Designing an antibody Fv against a cupin domain

The target was a cupin type-2 domain-containing protein from Pseudomonadota.

Target sequence: MPNLLADIPADLPQELFQTLFSGSAGFRVERIVSRGHASPEDFWYDQDEHEWVLLLAGAAELAYADPPRHQQLAPGDAVLIPAHCRHRVAWTTPAQDSVWLAVFFSEK

Starting design: VH: QVQLVQSGAEVKKPGASVKVSCETSGYRVDSYLISWVRQAPGHGLEWMGWISFGSGTTNYAQKLQGRVTMTTDTSTSTAYMELRSLRSDDTAVYYCARLDFRYFTLDYWGQGTLVTVSS VL: DIQMTQSPSSVSASVGDRVTITCRASQGVYENLAWFQHKPGKAPKLLIYAASILQSGVPSRFSGSGSGTDFTLTISSLQPEDFATYYCQQSYGYRGTFGQGTRLEIK

Modelled complex:
């Protein structure tokens, strides 16, 4: 396993999602890299999977629709986002790379 | 169940315009984008562009810039693609597809709309 | 836009065969690569996304691998319903381009 803070592309036109590993029981682990990226205006993720995410570097803000709230994240912060919890990436810092570790899983 | 249902086949003359509709159901339109893809007879799939329901933000294939307009009507959950100044080589089956923003993939597709451009 | 080149243009194979289709990008696209199956008279069907993630409901005989510029779709044991045209699509930079397609035919 490479260092998750290393080997980040110089050009990053969109968030980078890289599978690190997965299991036959229906989960996957990804590295996500952001650099000033945010969800499109009036866009909300509404996903079938649960998502546990840890910010390893950078800075970010999540927004939630139901009920409306914002959550600022610093390195070391982790969040469990349940399936169908409507959320978006409101902001990621353009000043450095934000590196996330994400686990997606279902309750089959 | 996610469905994308497109308007019916069209026959057009060169120089005309066509507007294809894509009515979506079974999901929240503000959680996905819509992409348009076409396939001319004897050719492969050609990406045309995408649109966001929420903001109306679009991104068009360079070859079609200036001739294509994509729009949405959130109240009817319908996306539209208009292609102007039609040429005979615009004869194709036109598909809409739901675009997942995270991985930028086309997971559900409409049934296709044949547009025939002939003189 | 990024050019996608598939190999081979067509392949003739028998049920039970292992089939490999490749796709090469003109520049690096990281893991922003999807594979589609397209049968005459039907809409394309997503098989693989993010280079290697199997779409829900797609049989496990399909697998994808690669990153950067070189990608492979593998069918481990060909079934009668697998005869179709296969396309790769890259999505780097919020754009999309398809490969020219690979036709998989009955031998």
């Amino acid at each position: 396993m490479p260092n998750l803070l290393a080997d980040i592309p110089a050009d990053l036109p969109q968030e980078l999602f890289q599978t690190l590993f997965s299991g036959s029981a229906g989960f996957r682990v990804e590295r996500i890299v952001s650099r000033g990226h945010a969800s499109p205006e009036d866009f909300w993720y509404d996903q079938d999977e649960h998502e546990w995410v840890l910010l390893l570097a950078g800075a970010a803000e999540l927004a939630y629709a139901d009920p409306p709230r914002h959550q600022q994240l610093a390195p070391g912060d982790a969040v469990l986002i349940p399936a169908h919890c409507r959320h978006r990436v409101a902001w990621t810092t353009p000043a450095q790379d934000s590196v996330w570790l994400a686990v997606f899983f279902s309750e089959k | 169940q996610v469905q994308l249902v497109q308007s019916g086949a069209e026959v057009k003359k060169p120089g005309a315009s066509v507007k294809v509709s894509c009515e979506t159901s079974g999901y929240r339109v503000d959680s996905y984008l819509i992409s348009w893809v076409r396939q001319a007879p004897g050719h492969g799939l050609e990406w045309m562009g995408w649109i966001s329901f929420g903001s109306g933000t679009t991104n068009y294939a360079q070859k079609l810039q200036g001739r294509v307009t994509m729009t949405t009507d959130t109240s009817t959950s319908t996306a539209y693609m208009e292609l102007r100044s039609l040429r005979s080589d615009d004869t194709a089956v036109y598909y809409c597809a739901r675009l997942d923003f995270r991985y930028f993939t086309l997971d559900y597709w409409g049934q296709g709309t044949l547009v025939t451009v002939s003189s | 836009d990024i050019q996608m080149t598939q190999s081979p243009s067509s392949v003739s194979a028998s049920v039970g065969d292992r089939v490999t289709i490749t796709c090469r990008a003109s520049q690096g696209v990281y893991e922003n690569l999807a594979w589609f199956q397209h049968k005459p008279g039907k809409a394309p069907k997503l098989l693989i996304y993010a280079a290697s993630i199997l779409q829900s409901g797609v049989p496990s005989r399909f697998s994808g691998s690669g990153s950067g510029t070189d990608f492979t779709l593998t069918i481990s044991s060909l079934q009668p319903e697998d005869f179709a045209t296969y396309y790769c699509q890259q999505s780097y930079g919020y754009r999309g381009t398809f490969g020219q397609g690979t036709r998989l035919e009955i031998k």

H: and L: mark the binder's heavy and light chains, numbered sequentially along each; unprefixed residues belong to the target. All structures and binding effects here were predicted by computation, and none was measured in a laboratory.

The starting design lay across loops and strands of the target. In CDR-H1, H:Asp30 and H:Ser31 hydrogen-bonded to the Trp44 backbone, and H:Asp30 formed a salt bridge with Arg86. In CDR-H3, H:Phe101 rested against Pro40 and Phe43, while H:Arg102 and H:Tyr103 reached the strands around Phe17. The light chain followed the stretch from Pro9 to Thr19, with the CDR-L3 backbone bonding to Gln14. Each variant was built on, and compared with, the best design so far, called the working design.

Variant 1. H:R28Q with H:G54H was predicted to reduce affinity greatly. H:Arg28 had lain against the like-charged Arg86, and H:Gly54 in CDR-H2 had grazed Glu41 and Asp42. The variant could not be placed reliably on the target, so its contacts offered no explanation, and the pair was dropped.

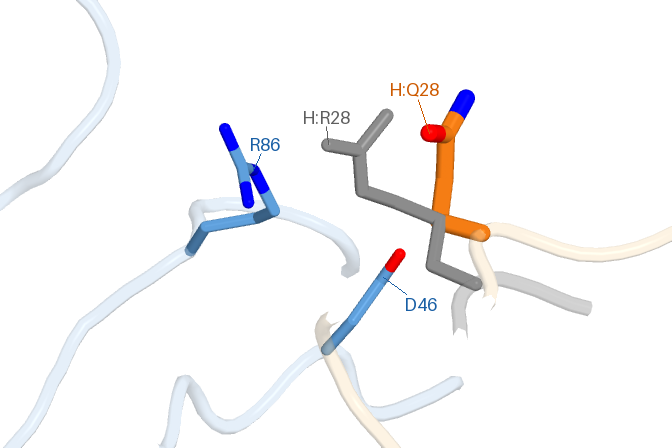
H:R28Q near target Asp46 and Arg86, with the old side chain gray, the new one orange and target residues blue. Here and below, any dashes link polar atoms that lie close in one sampled model; the text follows the consensus of the predictions, so the two can differ.

Variant 2. L:I53L seemed, in the model, to help binding. The CDR-L2 isoleucine had only brushed Thr19, Arg28 and Glu30, whereas leucine settled against Thr19 and Arg28. Moving the branch point one carbon outward probably suited this strand surface better. The substitution entered the working design.

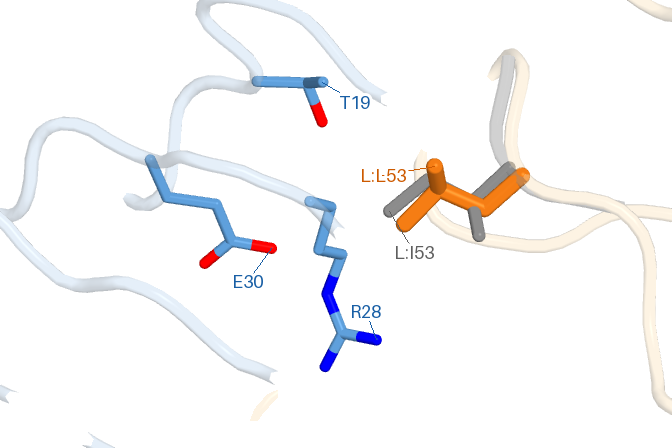
L:I53L with target Thr19, Arg28 and Glu30.

Variant 3. H:D30E with H:Y103G was predicted to be strongly unfavorable. H:Asp30 had held Trp44 and Arg86, while H:Tyr103 had lain against Phe17 and hydrogen-bonded to Arg28 and Glu30. Glutamate lengthened the acid's reach and glycine removed the ring entirely. No dependable complex emerged, and either could have been responsible.

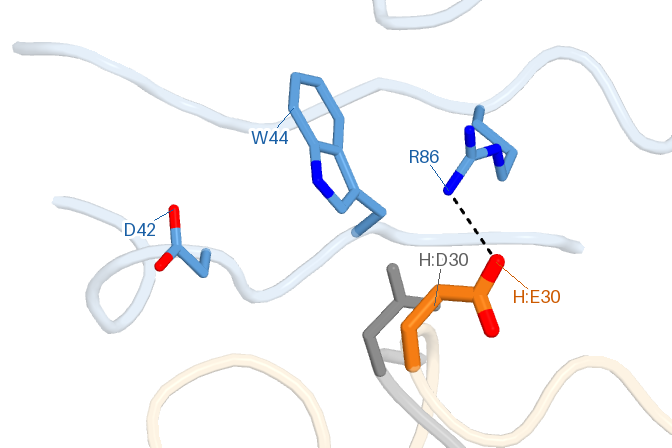
H:D30E with target Asp42, Trp44 and Arg86.

Variant 4. For H:Y32F with H:R102Y, the computed result was a large loss. H:Tyr32 had lightly touched Phe43 and Asp46. H:Arg102 had lain against Phe17, Tyr45 and Phe104, bonding to Gln47 and pairing with Glu51. A rigid, neutral tyrosine might fit that pocket poorly, but the binding mode was uncertain and the two effects could not be separated.

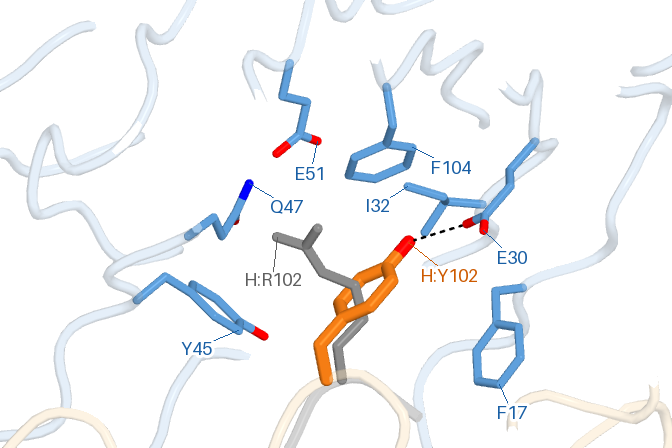
H:R102Y among target Phe17, Tyr45, Gln47, Glu51 and Phe104.

Variant 5. H:R28Q alone was expected to come out about level with the working design. Glutamine removed the like-charge pairing with Arg86 but only skimmed that residue and Asp46, so lost packing may have offset reduced repulsion. It was not kept. By inference, H:G54H was the likelier source of the loss in variant 1.

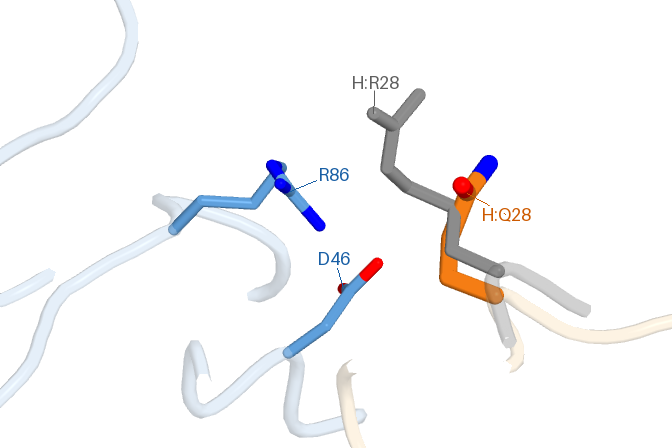
H:R28Q beside target Asp46 and Arg86.

Variant 6. H:S31R with L:L53W produced much weaker predicted binding. H:Ser31 had bonded to the Trp44 backbone, and L:Leu53 had fitted against Thr19 and Arg28. Both replacements were far bulkier, making crowding plausible, though no trustworthy placement was available to show it.

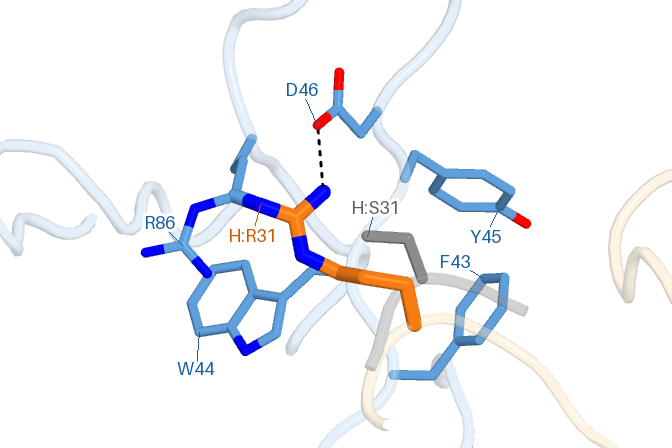
H:S31R near target Phe43, Trp44, Tyr45 and Asp46.

Variant 7. H:Y103I was modelled as a strongly affinity-reducing change, and the position of the binder became uncertain. Isoleucine remained hydrophobic but lacked both the flat ring that had met Phe17 and the hydroxyl available to Arg28 and Glu30. Because this substitution came alone, it suggested that hydrophobicity was not enough here.

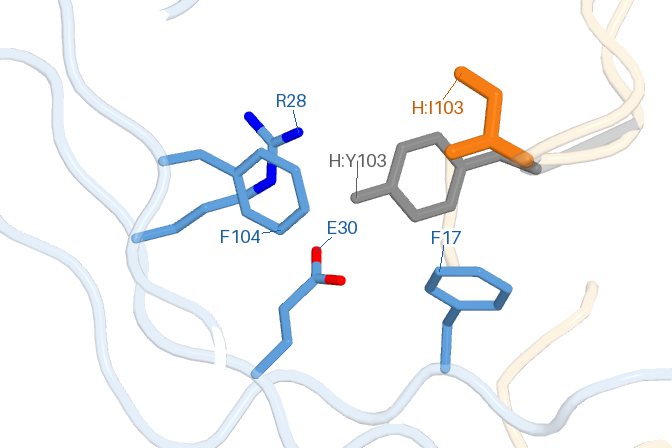
H:Y103I, laid onto the earlier design's pose, with target Phe17, Arg28, Glu30 and Phe104.

Variant 8. H:S31L with L:E31T appeared to hurt predicted binding badly. Leucine could not supply the serine's hydrogen bond to Trp44, while L:Glu31 in CDR-L1 had been only loosely in touch with Leu16, Phe17 and Gln18. The lost hydroxyl was a reasonable suspect, but the complex was too uncertain to assign a cause.

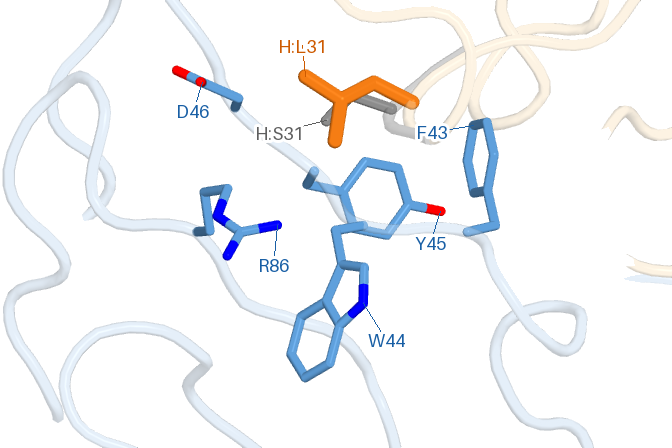
H:S31L near target Phe43, Trp44, Tyr45 and Asp46.

Variant 9. The computed verdict on H:R102Q with L:Y94L was unfavorable. Glutamine still met Phe17 and Phe104 but gave up the arginine's contacts with Tyr45, Gln47 and Glu51. L:Leu94 preserved both the packing and the backbone bond to Gln14, and the neighboring L:Tyr92 shifted its hydrogen bond to the backbone of Asp11. The contacts pointed toward the shorter, uncharged residue at H:102, without isolating it.

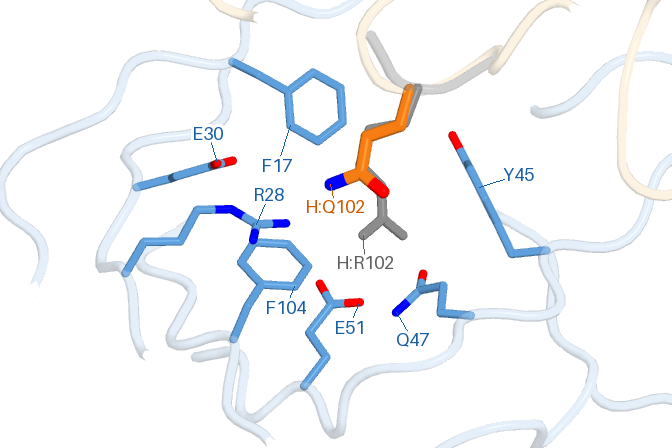
H:R102Q among target Phe17, Tyr45, Gln47, Glu51 and Phe104.

Variant 10. H:Y103K gave a large predicted loss relative to the working design, with no reliable binding mode. Lysine might in principle have paired with Glu30, but it also brought a positive charge toward Arg28 and offered Phe17 no ring. Like isoleucine, it apparently could not replace tyrosine's combination of aromatic surface and hydrogen bonding.

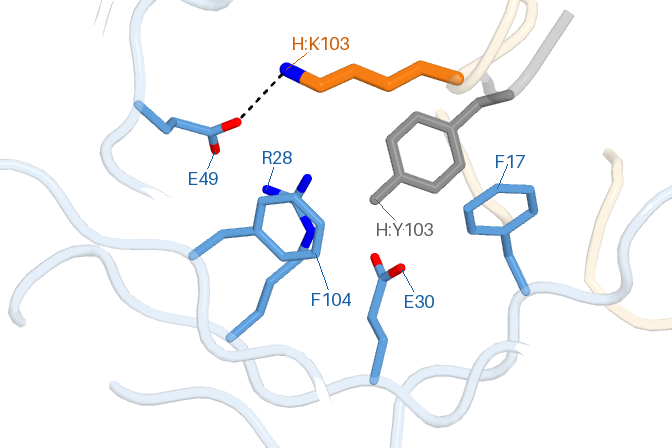
H:Y103K with target Phe17, Arg28, Glu30 and Phe104.

Variant 11. H:G54N with L:Y49D was expected to fall far behind. H:Gly54 had sat at the edge of Glu41 and Asp42, and the framework residue L:Tyr49 had just reached Arg28. These faint contacts did not explain the result, and the new complex was poorly defined. Together with variant 1, it hinted that H:54 needed glycine's small size or backbone freedom.

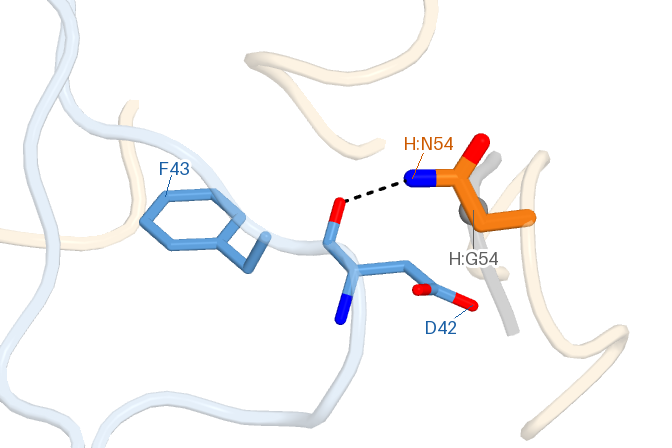
H:G54N near target Asp42 and Phe43.

Variant 12. H:T57K with L:S91G produced tighter modelled binding. Neither threonine nor lysine at H:57, in CDR-H2, made a lasting target contact. L:Gly91 kept the bond to Gln14 that serine had made, since it came from the backbone. The contacts therefore did not account for the gain, and both substitutions were carried forward.

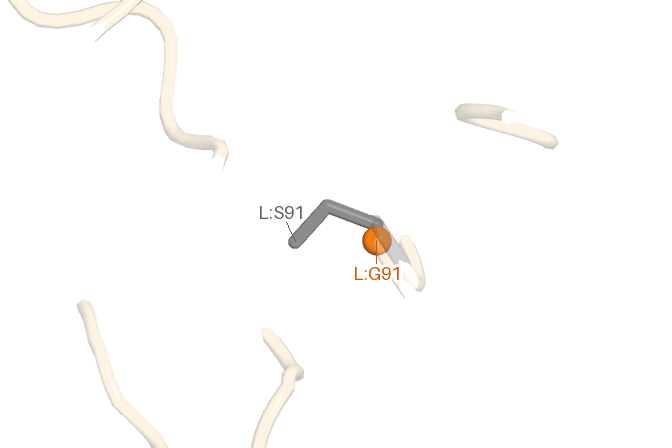
L:S91G, with no target residue close enough to be drawn.

Variant 13. H:Y32F with H:F101L was predicted to lower affinity sharply. H:Leu101 still lay against Pro40 and Phe43, and H:Phe32 met Asp46 where tyrosine had grazed Phe43. H:Leu33 gained contact with Phe43 and H:Ser55 with Asp42, but H:Asp30 and H:Ser31 lost their hydrogen bonds to Trp44. The heavy chain seemed to have shifted along this loop, and the new contacts apparently did not compensate.

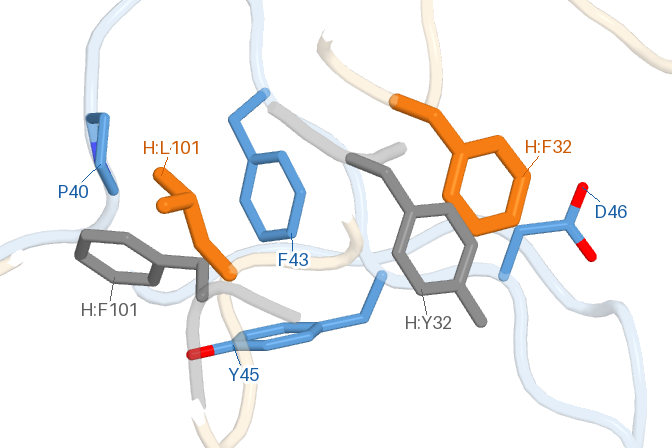
H:F101L and H:Y32F with target Pro40, Phe43, Tyr45 and Asp46.

Variant 14. H:S31R with L:Y92N seemed very damaging to computed binding. The pair removed the serine hydroxyl at Trp44 and the CDR-L3 ring against Pro13, and no credible complex was obtained. Every replacement of H:Ser31 had accompanied a large loss, which suggested a need for a small polar residue, although none was tried alone.

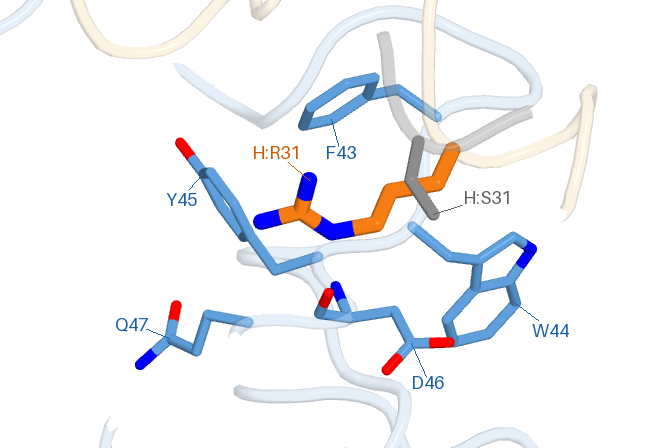
H:S31R near target Phe43, Trp44, Tyr45, Asp46 and Gln47.

Variant 15. H:L33F was predicted to be favorable. The CDR-H1 leucine had made no consistent contact, whereas phenylalanine reached Pro40 and Phe43, whose rings are good partners for an aromatic side chain. H:Phe101 lost contact with Phe43, and H:Arg102 lost both Phe104 and its salt bridge with Glu51. The new packing apparently outweighed these costs, and the substitution joined the working design.

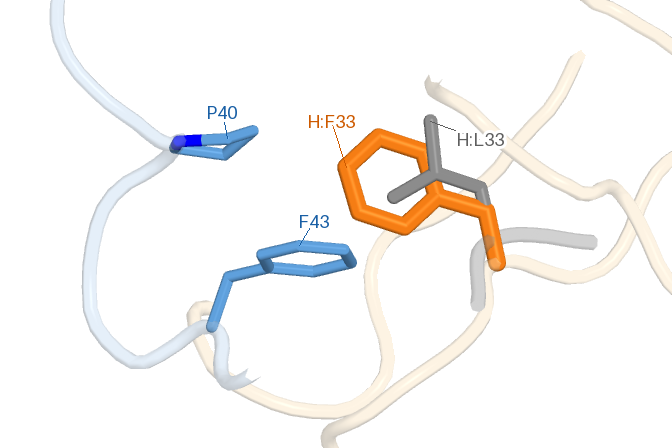
H:L33F with target Pro40 and Phe43.

Variant 16. For H:S52N with L:Y30N, the modelled result was a gain. H:Ser52 had barely reached Glu41, but the longer asparagine hydrogen-bonded to its backbone. L:Asn30 kept the tyrosine's contact with Leu16 and gave up Pro9. Elsewhere, H:Ser55 met Asp42, H:Phe101 regained Phe43 and H:Arg102 regained Phe104, while L:Tyr94 lost its backbone bond to Gln14. A closer heavy-chain fit was a plausible cause, though neither substitution could be credited alone. Both were kept.

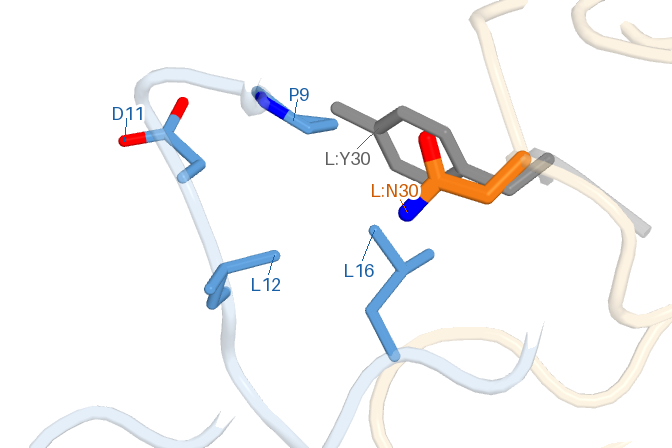
L:Y30N with target Pro9, Asp11, Leu12 and Leu16.

The last variant was the best overall. It carried H:L33F, H:S52N, H:T57K, L:Y30N, L:I53L and L:S91G, and its predicted binding was far better than the start's, with a confidently modelled interface.

Final design: VH: QVQLVQSGAEVKKPGASVKVSCETSGYRVDSYFISWVRQAPGHGLEWMGWINFGSGKTNYAQKLQGRVTMTTDTSTSTAYMELRSLRSDDTAVYYCARLDFRYFTLDYWGQGTLVTVSS VL: DIQMTQSPSSVSASVGDRVTITCRASQGVNENLAWFQHKPGKAPKLLIYAASLLQSGVPSRFSGSGSGTDFTLTISSLQPEDFATYYCQQGYGYRGTFGQGTRLEIK

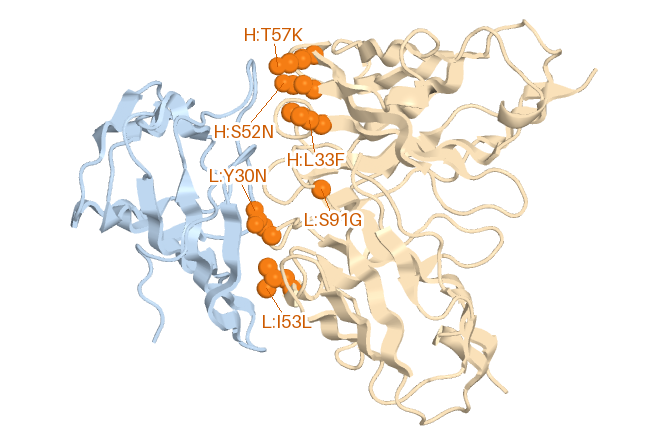
The whole final complex, with the target pale blue, the binder pale orange and side chains that differ from the start as orange spheres.

On the target's strands, the predictions favored tyrosine at H:103, covering Phe17 and bonding to Arg28 and Glu30, with leucine at L:53 against Thr19 and Arg28. They also supported keeping arginine at H:102, long enough to pass Phe17, Tyr45 and Phe104 and bond to Gln47. Its salt bridge with Glu51 appeared dispensable.

Along the loop from Pro40 to Trp44, the best-predicted design placed phenylalanines at H:33 and H:101 against the rings, and short polar residues at H:30, H:31 and H:52 against the backbone. Gln14 was bonded through the CDR-L3 backbone, so L:91 needed no side chain.

The predictions argued most clearly against replacing H:Tyr103 with an aliphatic or positively charged residue. Less certainly, because the evidence came from pairs, they discouraged bulk at H:31 and H:54, replacing H:Arg102, removing the H:Tyr32 hydroxyl, and disturbing the hydrogen bonds to Trp44.